Single-residue swaps in a minibinder against a DUF559 domain-containing protein

Target, a DUF559 domain-containing protein: MTTFKEDQRRNSQPVARSRVPPKFKKPVSKGEQMLCSQLDIMKIGYEQEFRFNPDRRWKADFRIEGYQILVEVEGGAFCNGRHTRGQGYTDDCEKYSTAAAMGWTVIRGTTNQVKEGLVLKWIELAMERAKVA

Starting binder: VPEADRKDGGGLTPKERKAERRRMKRKIMRAGKAAYKEYKANLEELIREIKESGRPPSPEEMEELDALIQFLEMLTELMAILAED

All structures here were predicted, and every binding outcome was computed from their interfaces rather than measured.

Step 1 made the swap M74N in binder helix 2, and the predicted effect was large and positive. M74 had only grazed target Q33 and S37, whereas N74 rested against Q33 and hydrogen-bonded to it. A short amide probably suited this polar patch better than a long, nonpolar methionine. The variant became the parent, the leading design on which further swaps were made and judged.

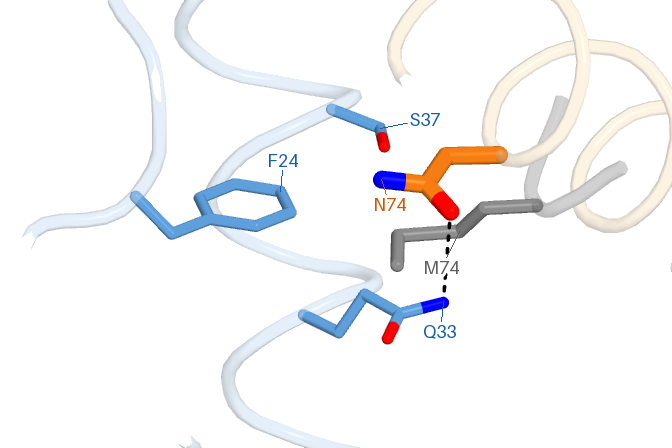
M74N beside target F24, Q33 and S37, with the old side chain in gray, the new one in orange and target residues in blue. Dashes in these pictures mark polar contacts in a single prediction; the description keeps to bonds found in a majority of the models.

In step 2, K27L in helix 1 was computed to be strongly unfavorable. K27 had lain against target M42 and formed a salt bridge with target E124; L27 found no lasting partner. Other contacts went too, including the hydrogen bond from binder N74. Lysine seemingly served twice here, offering a hydrocarbon stem to the methionine and a charged tip to the glutamate. The parent kept K27.

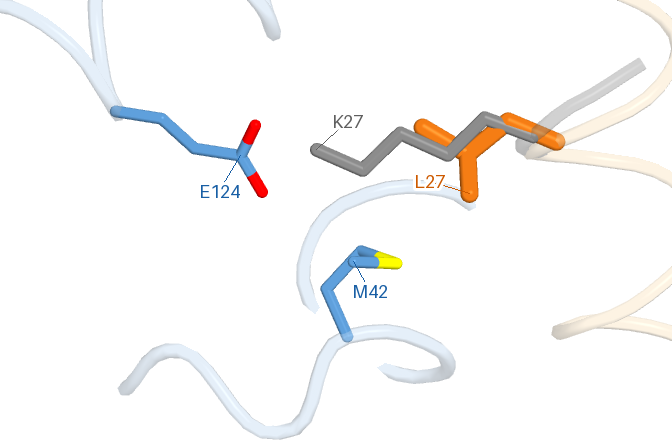
K27L with target M42 and E124.

Step 3, I28W in helix 1, was predicted to weaken binding greatly and was dropped. I28 had fitted against target Q38 and L120, but the tryptophan variant could not be placed reliably on the target. The indole may have been too bulky for the site, although no trustworthy contacts were available to confirm this.

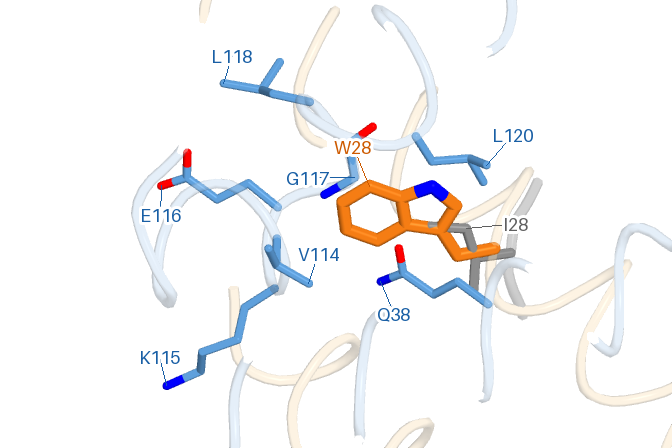
I28W, laid onto the parent's pose, with target residues including Q38, G117 and L120.

With E77F in helix 2, step 4 gave a design less likely to bind, by the model. E77 had formed a salt bridge with target K30, while F77 made no persistent contact, and binder N74 lost its hydrogen bond to target Q33. An uncharged ring apparently could not replace the carboxylate opposite a lysine, and E77 stayed.

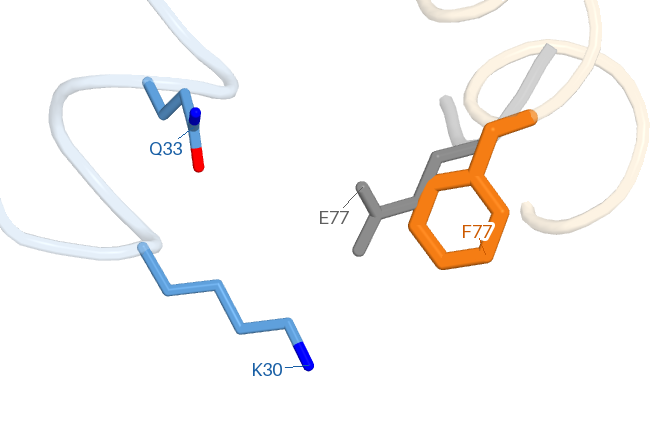
E77F with target K30 and Q33.

Step 5 introduced R21K in helix 1, and predicted binding was essentially unchanged. R21 had touched target E116 and L118 and formed a salt bridge with E116. K21 gave up L118 but preserved both interactions with E116, which suggested that either basic residue could serve. The parent was retained.

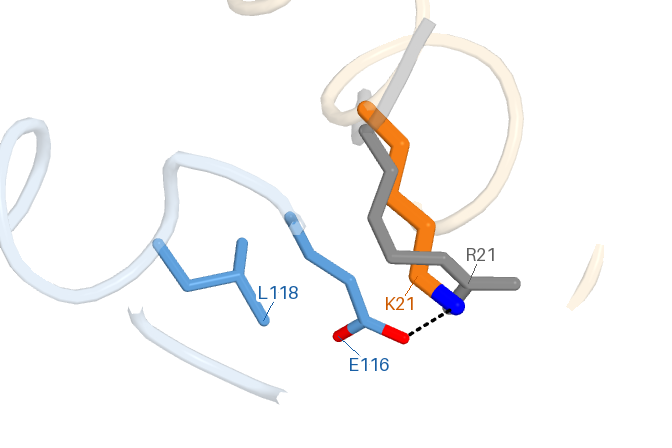
R21K with target E116 and L118.

For I28Y in helix 1, at step 6, the predicted effect was sharply negative. Isoleucine's fit against target Q38 and L120 gave way to a complex with no dependable arrangement. Together with I28W, this pointed to a site with too little room for a large aromatic ring. The swap was discarded.

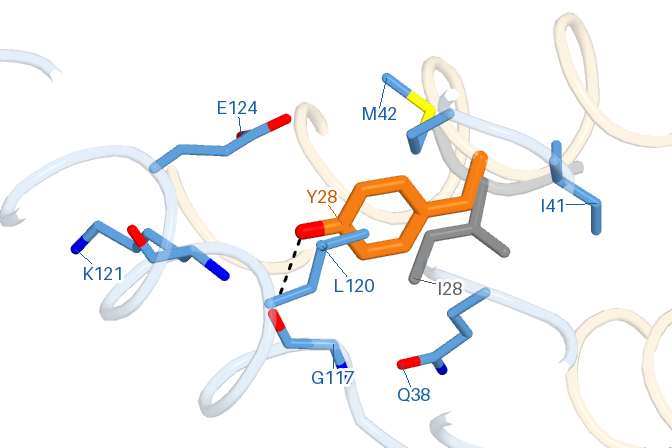
I28Y among target residues including Q38, I41, M42 and L120.

Step 7, K25Y in helix 1, was computed to be unfavorable and was not kept. Both lysine and tyrosine lay against target E116. Elsewhere, binder E64 gained a contact with target R17, and binder R21 parted from target L118. Removing a positive charge near E116 may have mattered, but K25 had formed no salt bridge, and the contacts did not clearly explain the result.

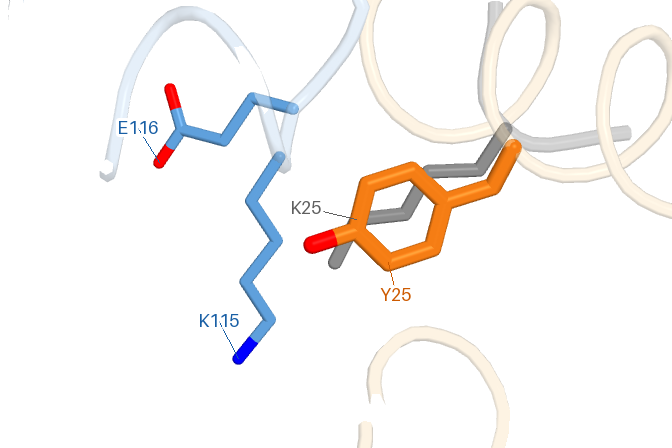
K25Y with target K115 and E116.

In step 8, E77Y in helix 2 was predicted to weaken binding. Y77 merely brushed target K30, glutamate's former salt-bridge partner. The hydrogen bond from binder N74 again disappeared, and binder Y39 and L68 both lost touch with target V20. Since tyrosine and phenylalanine each fell short, the negative charge was probably what this position needed. The parent was unchanged.

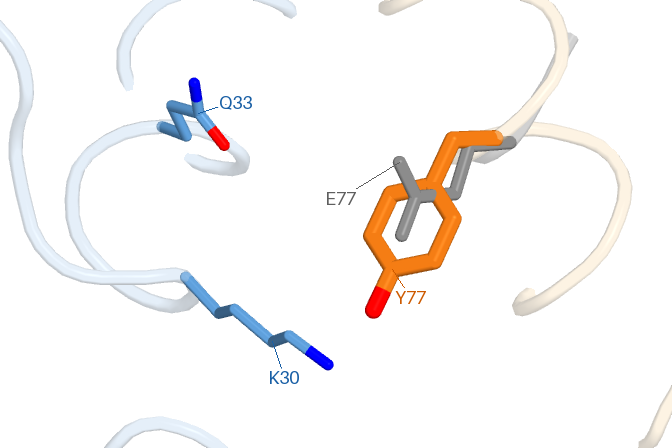
E77Y with target K30 and Q33.

Step 9 placed M24H in helix 1, leaving the design far less likely to bind, by the model. M24 had nestled against target G117, L120 and K121. H24 kept the latter two but lost G117, the binder shifted, and binder R21, I28 and A31 came away from target E116, Q38 and M42, respectively. Flexible methionine plausibly filled the hollow over the glycine in a way that a rigid, polar ring could not. M24 was kept.

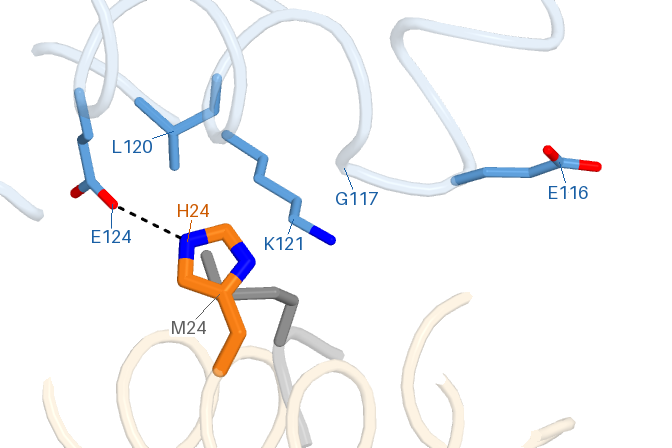
M24H with target E116, G117, L120, K121 and E124.

R55Y, in a binder loop, was computed to be about neutral in step 10. Neither arginine nor tyrosine engaged the target consistently, so the position appeared to contribute little to the interface. The swap was not carried forward.

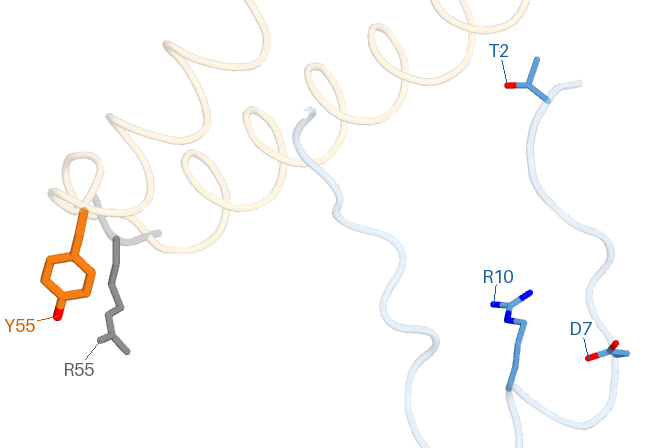
R55Y with target T2, D7 and R10.

At step 11, R21H in helix 1 had a negative predicted effect and was set aside. H21 still touched target E116 but had neither arginine's salt bridge nor its contact with target L118. Lysine had lost only L118 without evident cost, so the further loss of the charge pair, with a shorter and mostly neutral histidine, was the likely cause.

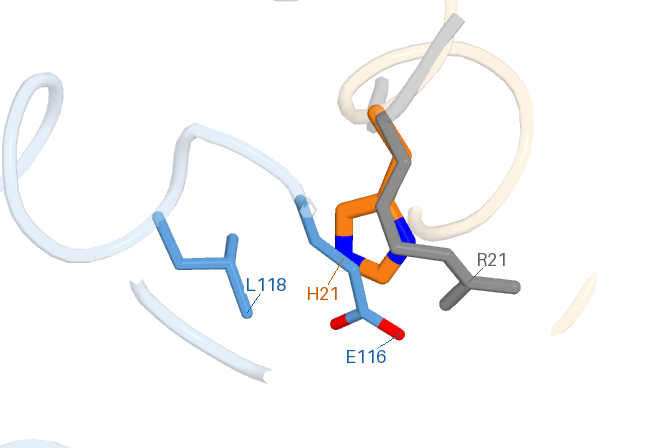
R21H with target E116 and L118.

Step 12, G10L in the loop before helix 1, was predicted to strengthen binding. Glycine had made no stable contact, whereas L10 reached target L125. This new hydrophobic pairing apparently outweighed several losses: binder R21 no longer formed its salt bridge with target E116 or touched L118, and binder A31 left target M42. The variant, carrying M74N and G10L, became the parent.

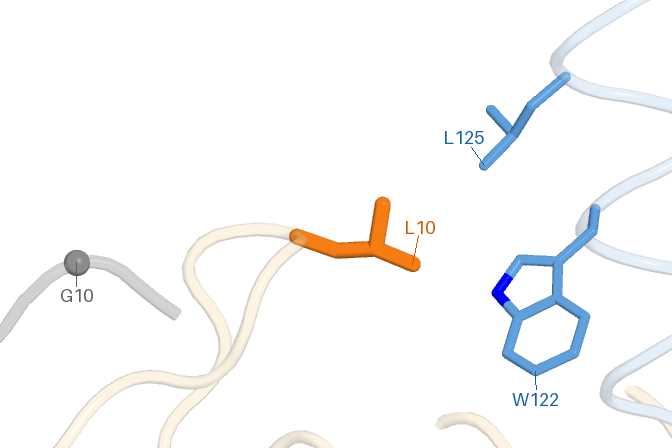
G10L with target W122 and L125, the old binder laid onto the new pose.

In step 13, L78R in helix 2 was computed to be highly unfavorable. L78 had sat against M34, S37 and Q38 on a target helix, and with arginine the binder's placement became uncertain. A long, charged side chain was presumably hard to accommodate where a compact hydrophobic one had fitted. L78 remained.

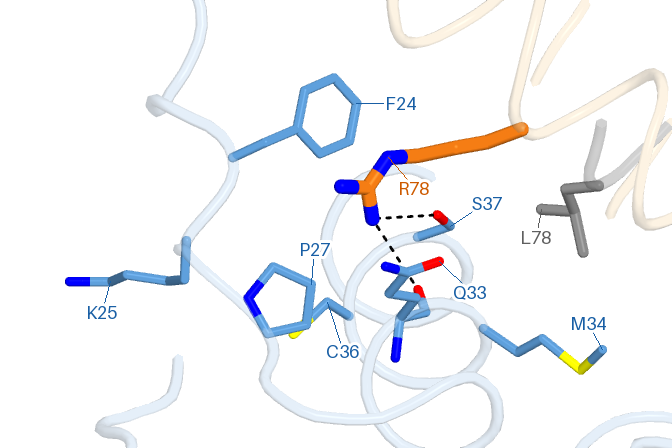
L78R among target residues including Q33, M34 and S37.

Step 14 made the swap A67Y in helix 2, with no appreciable change in predicted binding. A67 had touched target K23, while Y67 had no regular partner. Binder Y39 also lost target R19 and P21, and binder N42 lost its hydrogen bond to the R19 backbone. The contacts did not explain why these losses cost so little. The parent kept alanine.

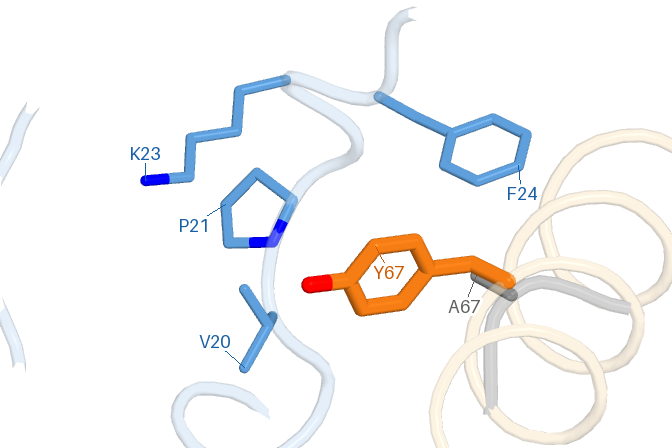
A67Y with target V20, P21, K23 and F24.

F71L in helix 2, at step 15, made binding less likely, by the model. The F71 ring had rested on target P21 and D40, but L71 only skimmed D40. Binder Y39 and A67 also lost contact with target R19 and K23, respectively. Aromatic rings often stack well on proline, and leucine probably lacked the reach and flat face to do the same. The swap was rejected.

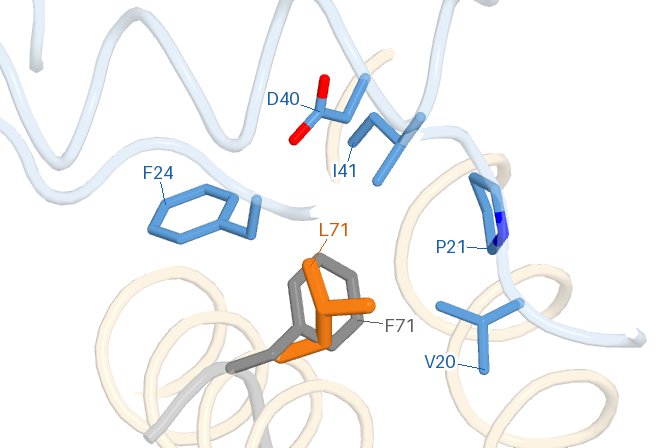
F71L with target V20, P21, F24, D40 and I41.

For step 16, I28S in helix 1, the predicted effect was strongly negative. In place of isoleucine's close contact with target Q38 and L120, serine made only glancing contact with target I41 and L120. Binder M24 also lost target G117, and gains elsewhere by binder L10 and I81 did not compensate. With small polar and large aromatic residues both disfavored, the site seemed to require a medium-sized aliphatic group. I28 was retained.

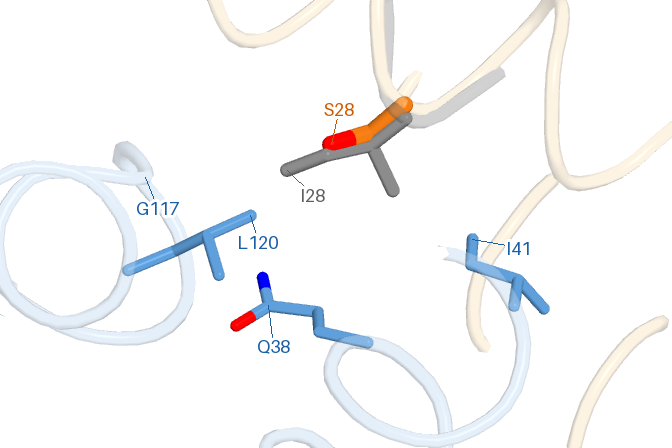
I28S with target Q38, I41, G117 and L120.

Step 17, R21V in helix 1, was computed to be favorable and was adopted. In this parent, R21 touched only target E116, its salt bridge having gone with G10L. V21 contacted both E116 and L118, although binder A67 lost target K23. One reading of all the swaps at position 21 was that it benefited from either a charge pair with E116, as with lysine, or nonpolar contact with L118, as with valine; histidine offered neither. Valine was, however, assessed in a different parent from the other two.

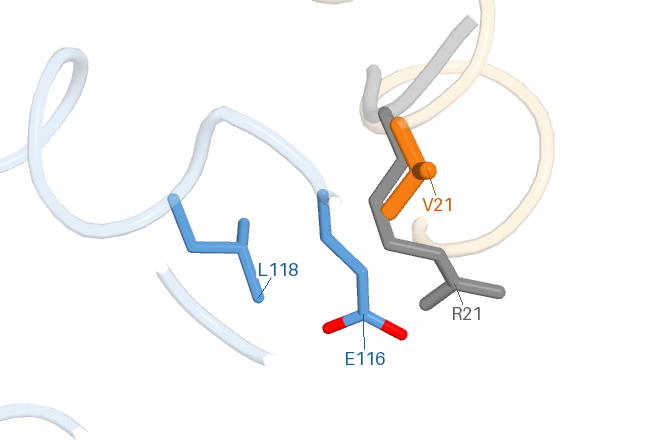
R21V with target E116 and L118.

The best design overall combined M74N, G10L and R21V and was predicted to bind far better than the starting binder, with a confidently modelled interface.

Final binder: VPEADRKDGLGLTPKERKAEVRRMKRKIMRAGKAAYKEYKANLEELIREIKESGRPPSPEEMEELDALIQFLENLTELMAILAED

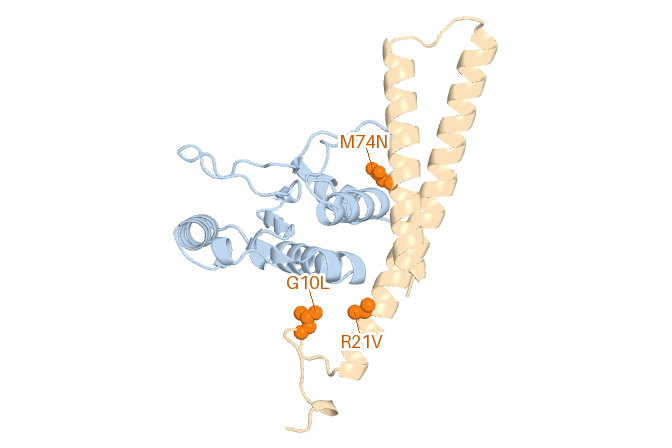
The final complex, with the target in pale blue, the binder in pale orange and side chains that differ from the start as orange spheres.

Taken together, the predictions favored a binder with a closely fitted hydrophobic center. This comprised a flexible methionine at position 24 over target G117, L120 and K121, a medium-sized aliphatic residue at 28 against target Q38 and L120, and a leucine at 78 against target M34, S37 and Q38. Around it, they favored an aromatic ring at 71 on target P21, a leucine at 10 reaching target L125 and, with that leucine present, a valine at 21 beside target L118. The preferred polar groups were a lysine at 27 for target E124, a glutamate at 77 for target K30 and an asparagine at 74 for target Q33. Binder E38, Y39, N42 and E49 also met the target, at K43 and the R19 to P21 loop, but were never varied.

The changes to avoid, by the model, were above all large rings or serine at binder position 28, histidine at 24, arginine at 78 and leucine at 27. Aromatic residues at 77, tyrosine at 25, histidine at 21 and leucine at 71 carried smaller but clear predicted costs, while tyrosine at 55 or 67 made little difference.